# Side-chain changes in a minibinder against Caprin-2

The target is Caprin-2 from Ostreidae.

Target sequence: MSSYSISWNSGTLVFPVVITNVGNGYNPSTGVFTAPTAGEYVFFVNVQSYNTESIYVDVVLNGVTKVRTMAQGGTDYYDAGPNLAVLTLQKGDRVWVKYHAGQGYYIDGPITTFSGFLL

Starting binder sequence: DDDELDELDKEIKRLQIALRIIEYVINQFRRQAKRKKNPRSRNMLKQVIELHDKVQNKLDKVEKEYDRARKKQ

Predicted structure:
């Protein structure tokens, strides 16, 4: 299902499409991934901007920003801002996507995604 | 020995899923690089392709380990 969100005031993005090879890590109610086991993880984030607006988002580990990406529409409107983080996690570490800046509008999916896998 | 083979099989399946996710990500970065003609997008694509190679190499090693363990049965 495709939809769009007007703005984002909670700080944590909850993604409609999450793909992972470590089951039960992502909580779709909070938008938080909790590492079920220690290891090297790869996280991929993509966000599609709404219209000509902008959104900056951070992938955070326990609240600390690790990578940032941005999407801003141009004359063609919608843009996508992919980025990737490789993170060493302990069991119970939490990873989520946090709003950082911009108007905060984004398209929910199918392009707006958060994915993670254990190496 | 059955427990070892089961654990190696689980690892193989986990790495196969990881490769499918990476291939999806490569596709996303290809679209971004083409549409934006942005050096950053091309650099990120290169990094994701290198990640694919790394995971593929790890899968190859685990598959060899599985074969060795199976032959010891």
């Amino acid at each position: 299902m495709s939809s769009y969100s007007i703005s984002w005031n909670s700080g944590t993005l909850v993604f409609p499409v999450v793909i992972t090879n470590v089951g039960n890590g992502y909580n779709p109610s909070t938008g938080v991934f909790t590492a079920p086991t220690a290891g090297e993880y790869v996280f991929f984030v993509n966000v599609q901007s709404y219209n000509t607006e902008s959104i900056y988002v951070d992938v955070v580990l326990n609240g600390v920003t690790k990578v940032r990406t941005m999407a801003q529409g141009g004359t063609d409107y919608y843009d996508a801002g992919p980025n990737l983080a490789v993170l060493t996690l302990q069991k119970g570490d939490r990873v989520w996507v946090k709003y950082h800046a911009g108007q905060g509008y984004y398209i929910d999916g199918p392009i707006t995604t958060f994915s993670g896998f254990l190496l | 020995d059955d427990d070892e083979l089961d654990e190696l099989d689980k690892e193989i399946k986990r790495l196969q899923i990881a490769l499918r996710i990476i291939e999806y990500v490569i596709n996303q970065f290809r679209r971004q690089a083409k549409r934006k003609k942005n050096p950053r997008s091309r650099n990120m694509l290169k990094q994701v392709i290198e990640l694919h190679d790394k995971v593929q190499n790890k899968l190859d090693k685990v598959e060899k380990e599985y074969d060795r363990a199976r032959k010891k049965q």

Every structure and every effect on binding described here is predicted by computation, not measured.

## K54R

Lys54, in helix 2 of the binder, has no lasting contact with the target. With arginine in its place, the mutant is predicted to bind better than the starting design. Arg54 forms a salt bridge with target Glu40, probably helped by its longer reach, and binder Met44 and Val48 settle against target Leu84. This mutant becomes the template, the best design so far, on which further changes are made.

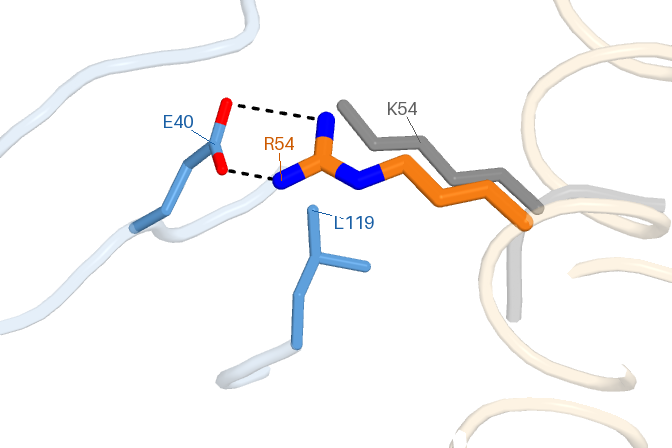
K54R beside target Glu40 and Leu119, with the old side chain in gray, the new one in orange and target residues in blue. In every panel, a dashed line is a polar contact in that particular model; the text goes by what most predictions agree on, which may be fewer bonds.

## F29H

Binder Phe29, in helix 1, lies against target Phe44, Pro82, Asn83 and Leu84. Changing it to histidine is strongly disfavored by the calculation. The mutant cannot be placed reliably on the target, so its contacts are unknown, but a polar ring probably suits this largely nonpolar patch poorly. The template keeps Phe29.

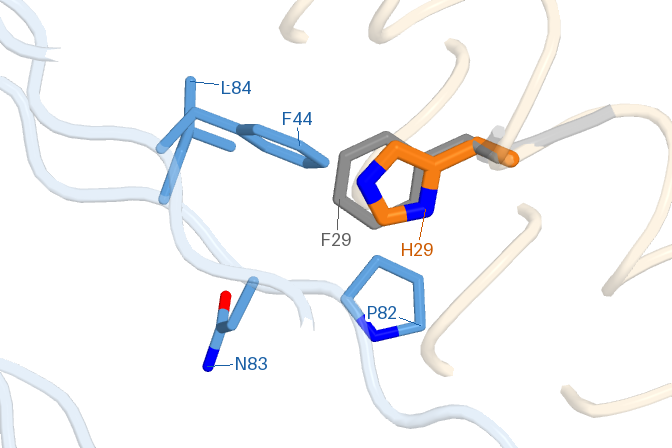
F29H overlaid on the template's pose, with target Phe44, Pro82, Asn83 and Leu84.

## K36S

Serine replaces binder Lys36, a helix 1 residue that pairs with the negative charge of target Asp79. The modelled interaction gets much weaker. Ser36 hardly reaches the aspartate, binder Tyr24 and Gln28 leave target Phe44, and binder Val48 leaves target Leu84. A well-placed positive charge near Asp79 may anchor this end of the helix. The change is dropped.

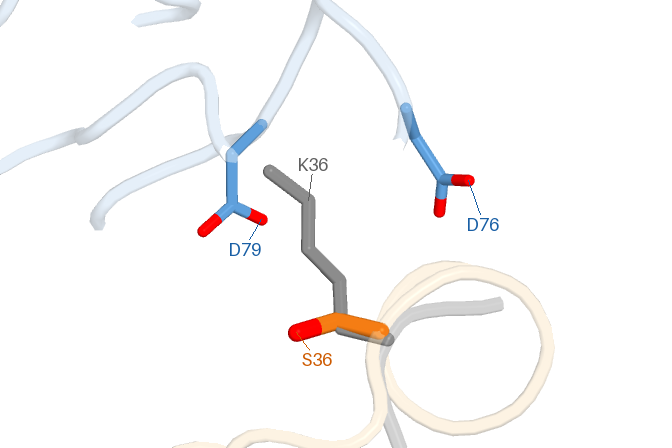
K36S near target Asp76 and Asp79, with the template overlaid on the mutant's pose.

## V25T

Binder Val25 rests on Phe44, in a strand of the target, and threonine puts a hydroxyl in place of one of its methyl groups. Predicted binding is about the same. Thr25 still meets Phe44, which gains binder Ile21 as a partner but loses Tyr24 and Gln28. Binder Arg14 also gives up its hydrogen bond to the backbone of target Leu119. A similar shape seems sufficient here, and the template is unchanged.

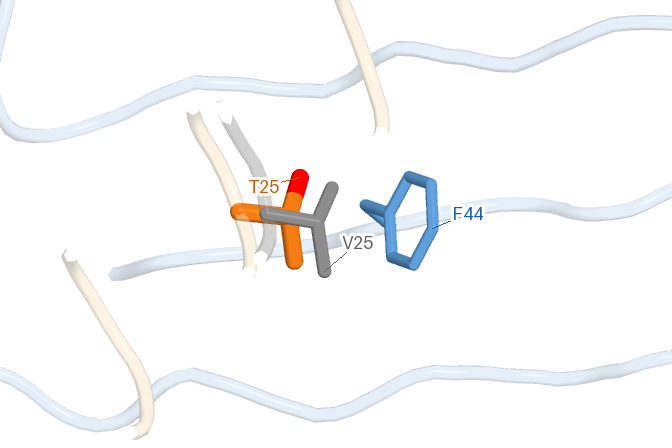
V25T next to target Phe44.

## Q28L + M44L

Leucine replaces both binder Gln28, which contacts target Phe44 from helix 1, and binder Met44, which contacts target Leu84 from helix 2. The pair is predicted to bind worse and is not kept. Leu28 only grazes target Asn46, and Leu44 target Asn83. Binder Tyr24 and Val48 also come away from target Phe44 and Leu84, respectively. The leucines appear to fit the surface loosely, though the loss cannot be assigned to either one.

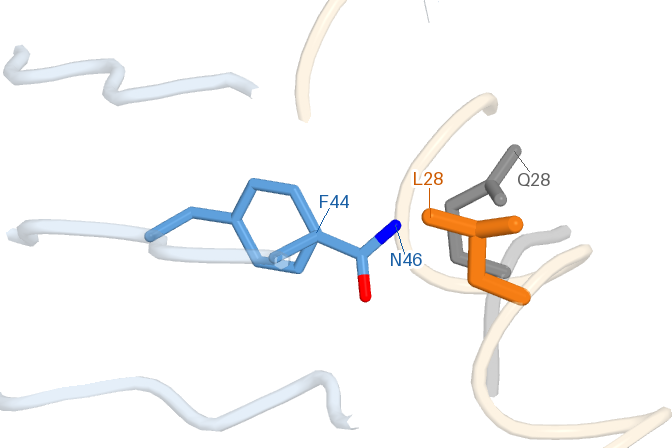
Q28L with target Phe44 and Asn46.

## I17N + Q28F

In helix 1 of the binder, Ile17 leans on target Asn21 and Gln28 on target Phe44. Changing them to asparagine and phenylalanine weakens the modelled interaction. Asn17 merely skims the target loop from Ile19 to Asn21. Phe28 spreads over target Asn46, Ala80, Pro82 and Ile111, but binder Phe29 loses target Phe44 and Leu84, and binder Val48 loses Leu84 too. The new ring may displace its neighbor, or the loop may need the isoleucine. Neither change is carried forward.

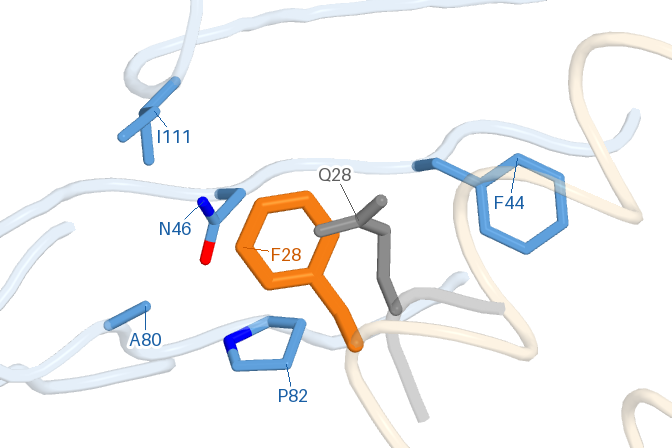
Q28F among target Phe44, Asn46, Ala80, Pro82 and Ile111.

## V48N

Binder Val48, in helix 2, makes a nonpolar contact with target Leu84. The asparagine mutant is predicted to bind far worse, and no dependable model of its complex emerges. A likely cause is the cost of burying an amide among hydrophobic side chains, which could also disturb how the binder's helices fit together. Valine stays.

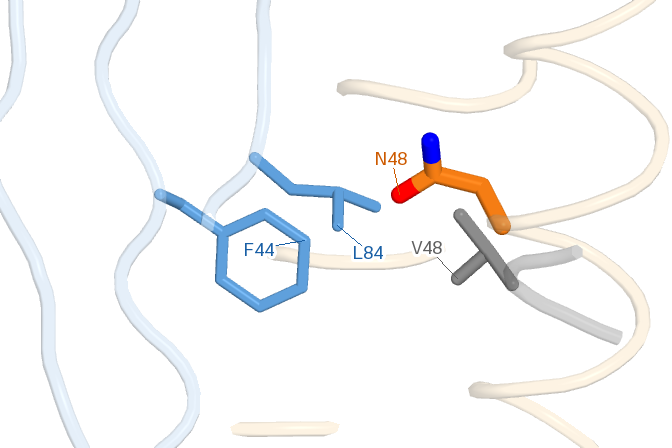
V48N with target Phe44 and Leu84.

## A18K

Lysine replaces binder Ala18, whose methyl group sits on target Phe117. The calculation disfavors the change. Lys18 keeps that contact and adds a hydrogen bond to the backbone of target Leu118. However, binder Arg14, one helical turn away, loses its own bond to Leu118 along with its hold on target Asn21. The long, positive side chains probably compete for the same space, and the template retains alanine.

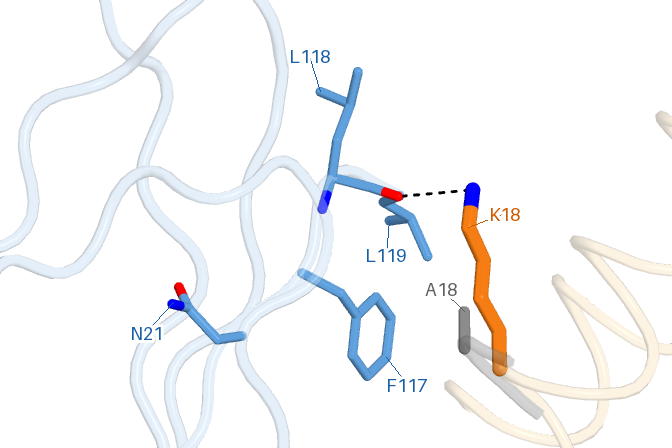
A18K with target Asn21, Phe117, Leu118 and Leu119.

## Q28I

Binder Gln28, in contact with target Phe44, is changed to isoleucine. The modelled interaction gets stronger. Ile28 touches both Phe44 and Pro82 of the target, although binder Tyr24 slips off Phe44 and binder Met44 and Val48 loosen from target Leu84. A compact nonpolar side chain that reaches Pro82 may fit better than a flexible amide. The earlier leucine and phenylalanine each came with another change, so they are not clean comparisons. The template now carries K54R + Q28I.

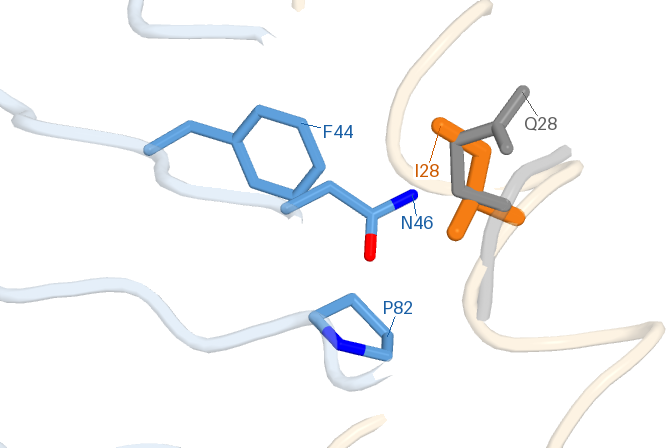
Q28I with target Phe44, Asn46 and Pro82.

## Y24P + V25I

Binder Tyr24 now only brushes target Phe44, while its neighbor Val25 sits against that ring. With proline and isoleucine at these positions, the calculation shows no clear preference. Pro24 makes no persistent contact, and Ile25 stays on Phe44. Binder Gln32 gains a hydrogen bond to the backbone of target Ala80 and binder Met44 meets target Asn83, while binder Phe29 and Leu51 lose target Leu84 and Leu119, respectively. Gains and losses may cancel, even though proline usually strains a helix. The template stays as it is.

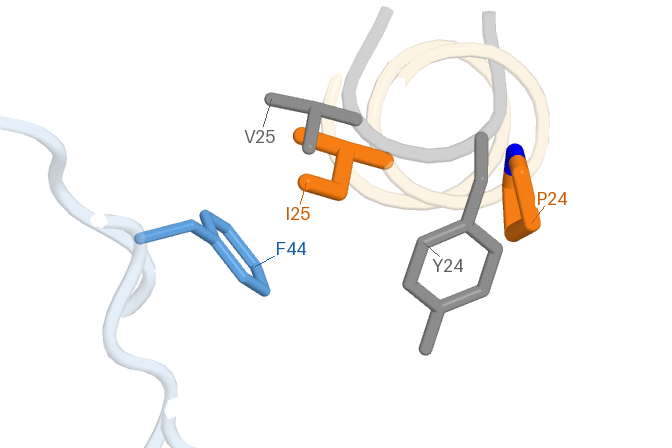
Y24P + V25I beside target Phe44.

## R35H

Binder Arg35, late in helix 1, forms a salt bridge with target Asp79. Histidine here leaves the modelled interaction about as strong as before. His35 has no regular partner on the target, and binder Met44 regains target Leu84. This bridge seems more dispensable than that of binder Lys36, perhaps because the lysine remains to pair with the aspartate. The change is not adopted.

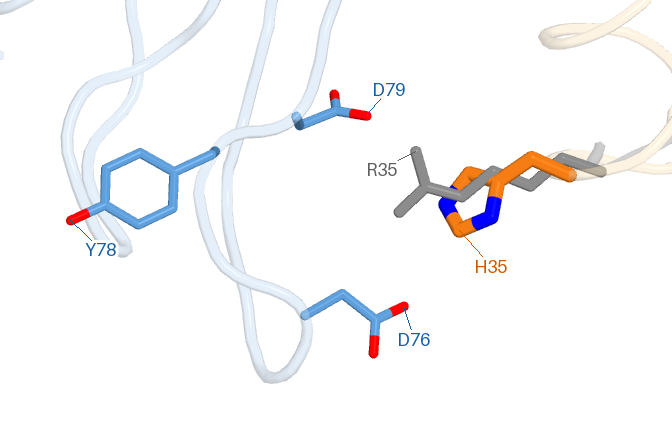
R35H near target Asp76, Tyr78 and Asp79.

## R14G + Q32E

Binder Arg14 lies against target Asn21 and Leu118, with a backbone hydrogen bond to Asn21 and further bonds to the main chain of target Leu118 and Leu119. It becomes glycine, while binder Gln32, which rests on target Pro82, becomes glutamate. Predicted binding is much worse. Gly14 retains only the backbone bond to Asn21. Glu32 stays on Pro82 but brings a negative charge close to target Asp79, and binder Phe29 loses target Asn83. Lost packing, a more flexible helix and charge repulsion could all contribute. Both changes are discarded.

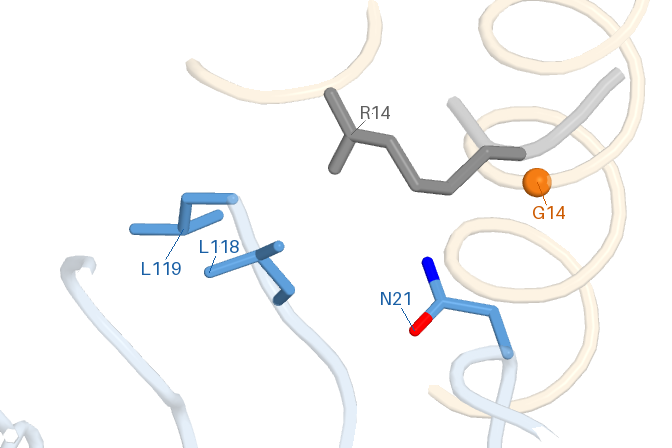
R14G with target Asn21, Leu118 and Leu119.

## Q32K

Binder Gln32, on target Pro82, is changed to lysine. This mutant is disfavored by the calculation. Lys32 keeps the Pro82 contact and adds both a salt bridge with target Asp79 and a hydrogen bond to the backbone of target Ala80. These apparently helpful contacts do not explain the result. The template is unchanged.

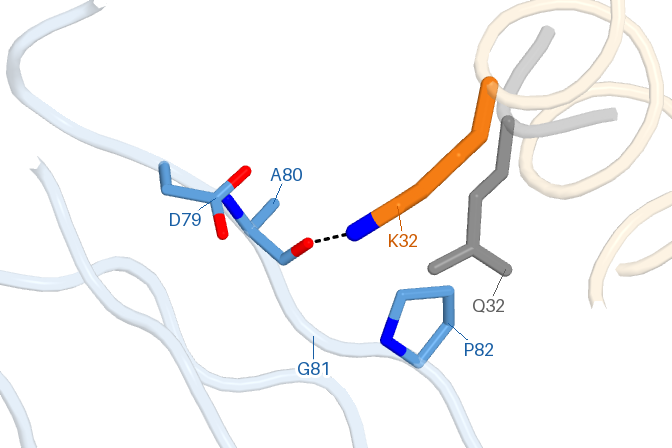
Q32K alongside target Asp79, Ala80, Gly81 and Pro82.

## Q32H + L51S

Histidine replaces binder Gln32 at target Pro82, and serine replaces binder Leu51, which nestles against target Val42 and Leu119 from helix 2. The modelled interaction weakens sharply. His32 holds Pro82 and bonds to the backbone of target Ala80, but Ser51 scarcely reaches the leucine's former partners. Binder Arg14 loses hydrogen bonds to target Asn21 and Leu119, while binder Ala18 moves against Asn21. Removing hydrophobic bulk at position 51 is a plausible cause, though this mutant does not isolate it. Neither change is kept.

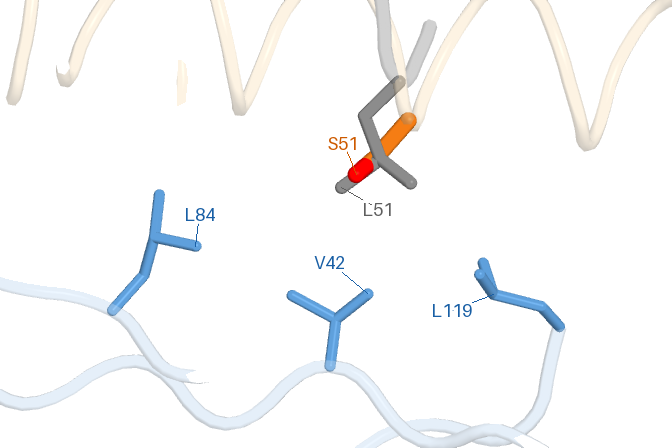
L51S with target Val42, Leu84 and Leu119.

## M44Y + L51F

Aromatic rings replace two residues in helix 2 of the binder: Met44, in light contact with target Asn83 and Leu84, and Leu51, seated on target Val42 and Leu119. The calculation strongly disfavors the pair and gives no trustworthy bound arrangement. One or both rings may be too bulky for the space between the helix and the target's strands. The template keeps methionine and leucine.

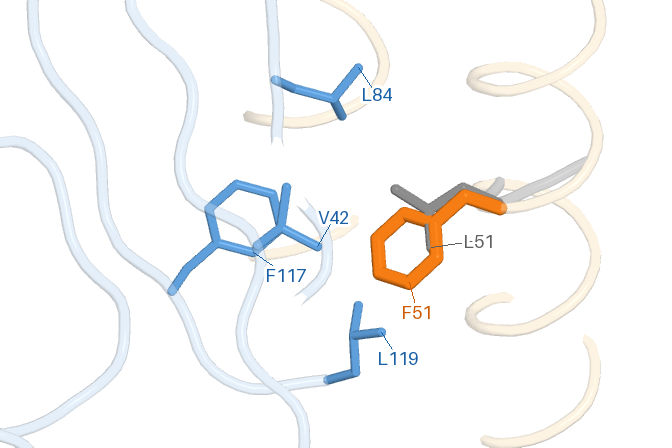
L51F overlaid on the template's pose, with target Val42, Leu84, Phe117 and Leu119.

## R14W

Tryptophan takes the place of binder Arg14, which spans target Asn21, Leu118 and Leu119. The mutant is predicted to bind far worse and is set aside. Its position on the target is too uncertain for contacts to be read. A broad, rigid ring probably cannot follow the path that a slender, flexible side chain takes between the target's loop and the end of its chain.

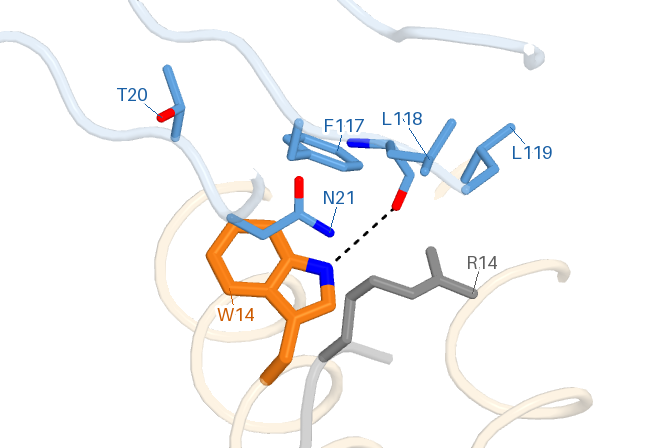
R14W with target Thr20, Asn21, Phe117, Leu118 and Leu119.

## V25N + Q32K

Binder Val25, on target Phe44, becomes asparagine, and binder Gln32, on target Pro82, becomes lysine. Together they are favored by the calculation, and both join the template.

Asn25 remains against Phe44. Lys32 forms a salt bridge with target Asp79, bonds to the backbone of target Ala80 and lies along Ala80 and Pro82, while binder Lys36 releases Asp79. Binder Ile28 shifts from target Phe44 to Asn46 as binder Ile21 moves onto Phe44. In helix 2, Met44 gains target Asn83 and Leu51 loses target Leu119.

Q32K alone is disfavored on the same template, so V25N makes the difference when Lys32 is present. It may let the helix settle in a way that suits the lysine, but its effect alone is unknown.

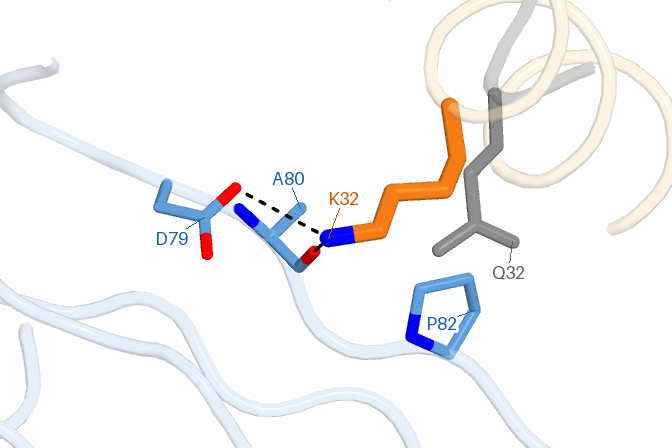
Q32K, as part of V25N + Q32K, with target Asp79, Ala80 and Pro82.

## R14M + I28P

Methionine replaces binder Arg14, which now engages target Asn21 and the backbone of Leu118, and proline replaces binder Ile28, which touches target Asn46 and Pro82. Predicted binding hardly moves. Met14 preserves the backbone bond to Asn21 and lies against Leu118, and Pro28 stays on Pro82. Binder Lys32 adds a hydrogen bond to the backbone of target Met70, and binder Gln47 and Val48 meet target Leu84. A long, flexible side chain may suffice at position 14, although the two changes could offset each other. Neither is adopted.

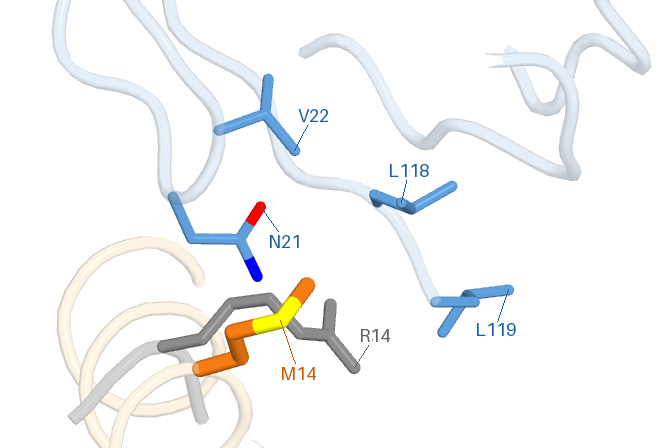
R14M with target Asn21, Val22, Leu118 and Leu119.

## F29I

Binder Phe29, covering target Phe44, Pro82 and Asn83, is changed to isoleucine. The mutant is neither favored nor disfavored. Ile29 keeps only Pro82, but helix 2 appears to compensate: binder Met44 meets target Pro82 and Leu84, and binder Gln47 also reaches Leu84. Set beside F29H on an earlier template, this suggests that nonpolar character matters more here than a ring. The template retains Phe29.

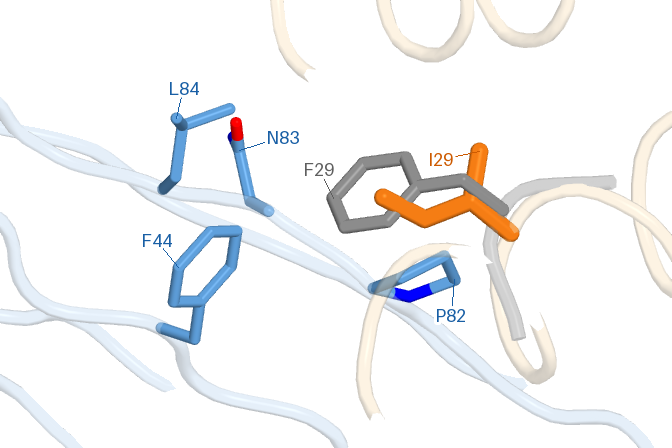
F29I with target Phe44, Pro82, Asn83 and Leu84.

## V25N + Q28I + Q32K + K54R

The best design overall carries these four changes. It is predicted to bind far better than the starting design, and its interface is modelled with confidence.

Final binder sequence: DDDELDELDKEIKRLQIALRIIEYNINIFRRKAKRKKNPRSRNMLKQVIELHDRVQNKLDKVEKEYDRARKKQ

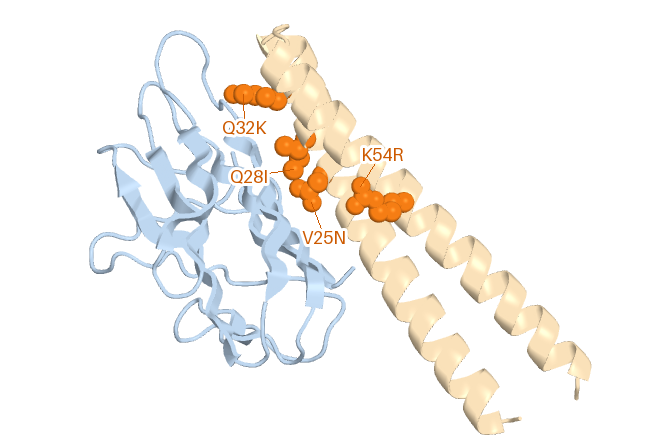
The whole final complex, with the target in pale blue, the binder in pale orange and the side chains of V25N + Q28I + Q32K + K54R as orange spheres.

## What the predictions favor against Caprin-2

The predictions favor a mostly nonpolar helix face laid across target Phe44, Phe117 and Pro82. Binder Ala18, Ile21 and Ile22 cover Phe117, and Ile21, Ile22, Asn25 and Phe29 surround Phe44. Near Pro82, binder position 28 suits a compact nonpolar residue such as isoleucine, and position 29 takes phenylalanine or isoleucine. Position 25 accepts modestly sized side chains, polar ones included. In helix 2, the favored residues are the aliphatic Val48 and Leu51.

Around this core, the calculation prefers positive charges facing the target's acids: binder Arg54, which pairs with target Glu40 when introduced, and a lysine reaching target Asp79 from binder position 36 or, together with Asn25, from position 32. Binder position 14 suits a long, flexible side chain beside target Asn21 and Leu118.

The single changes to avoid are F29H and V48N, which put polar groups in the core, R14W and A18K, which add bulk near the end of the target chain, and K36S while Lys36 holds target Asp79. Evidence against serine or phenylalanine at position 51, glycine at 14 and glutamate at 32 comes only from paired changes. An added salt bridge does not guarantee better predicted binding, and a change that is disfavored alone can be favored in combination.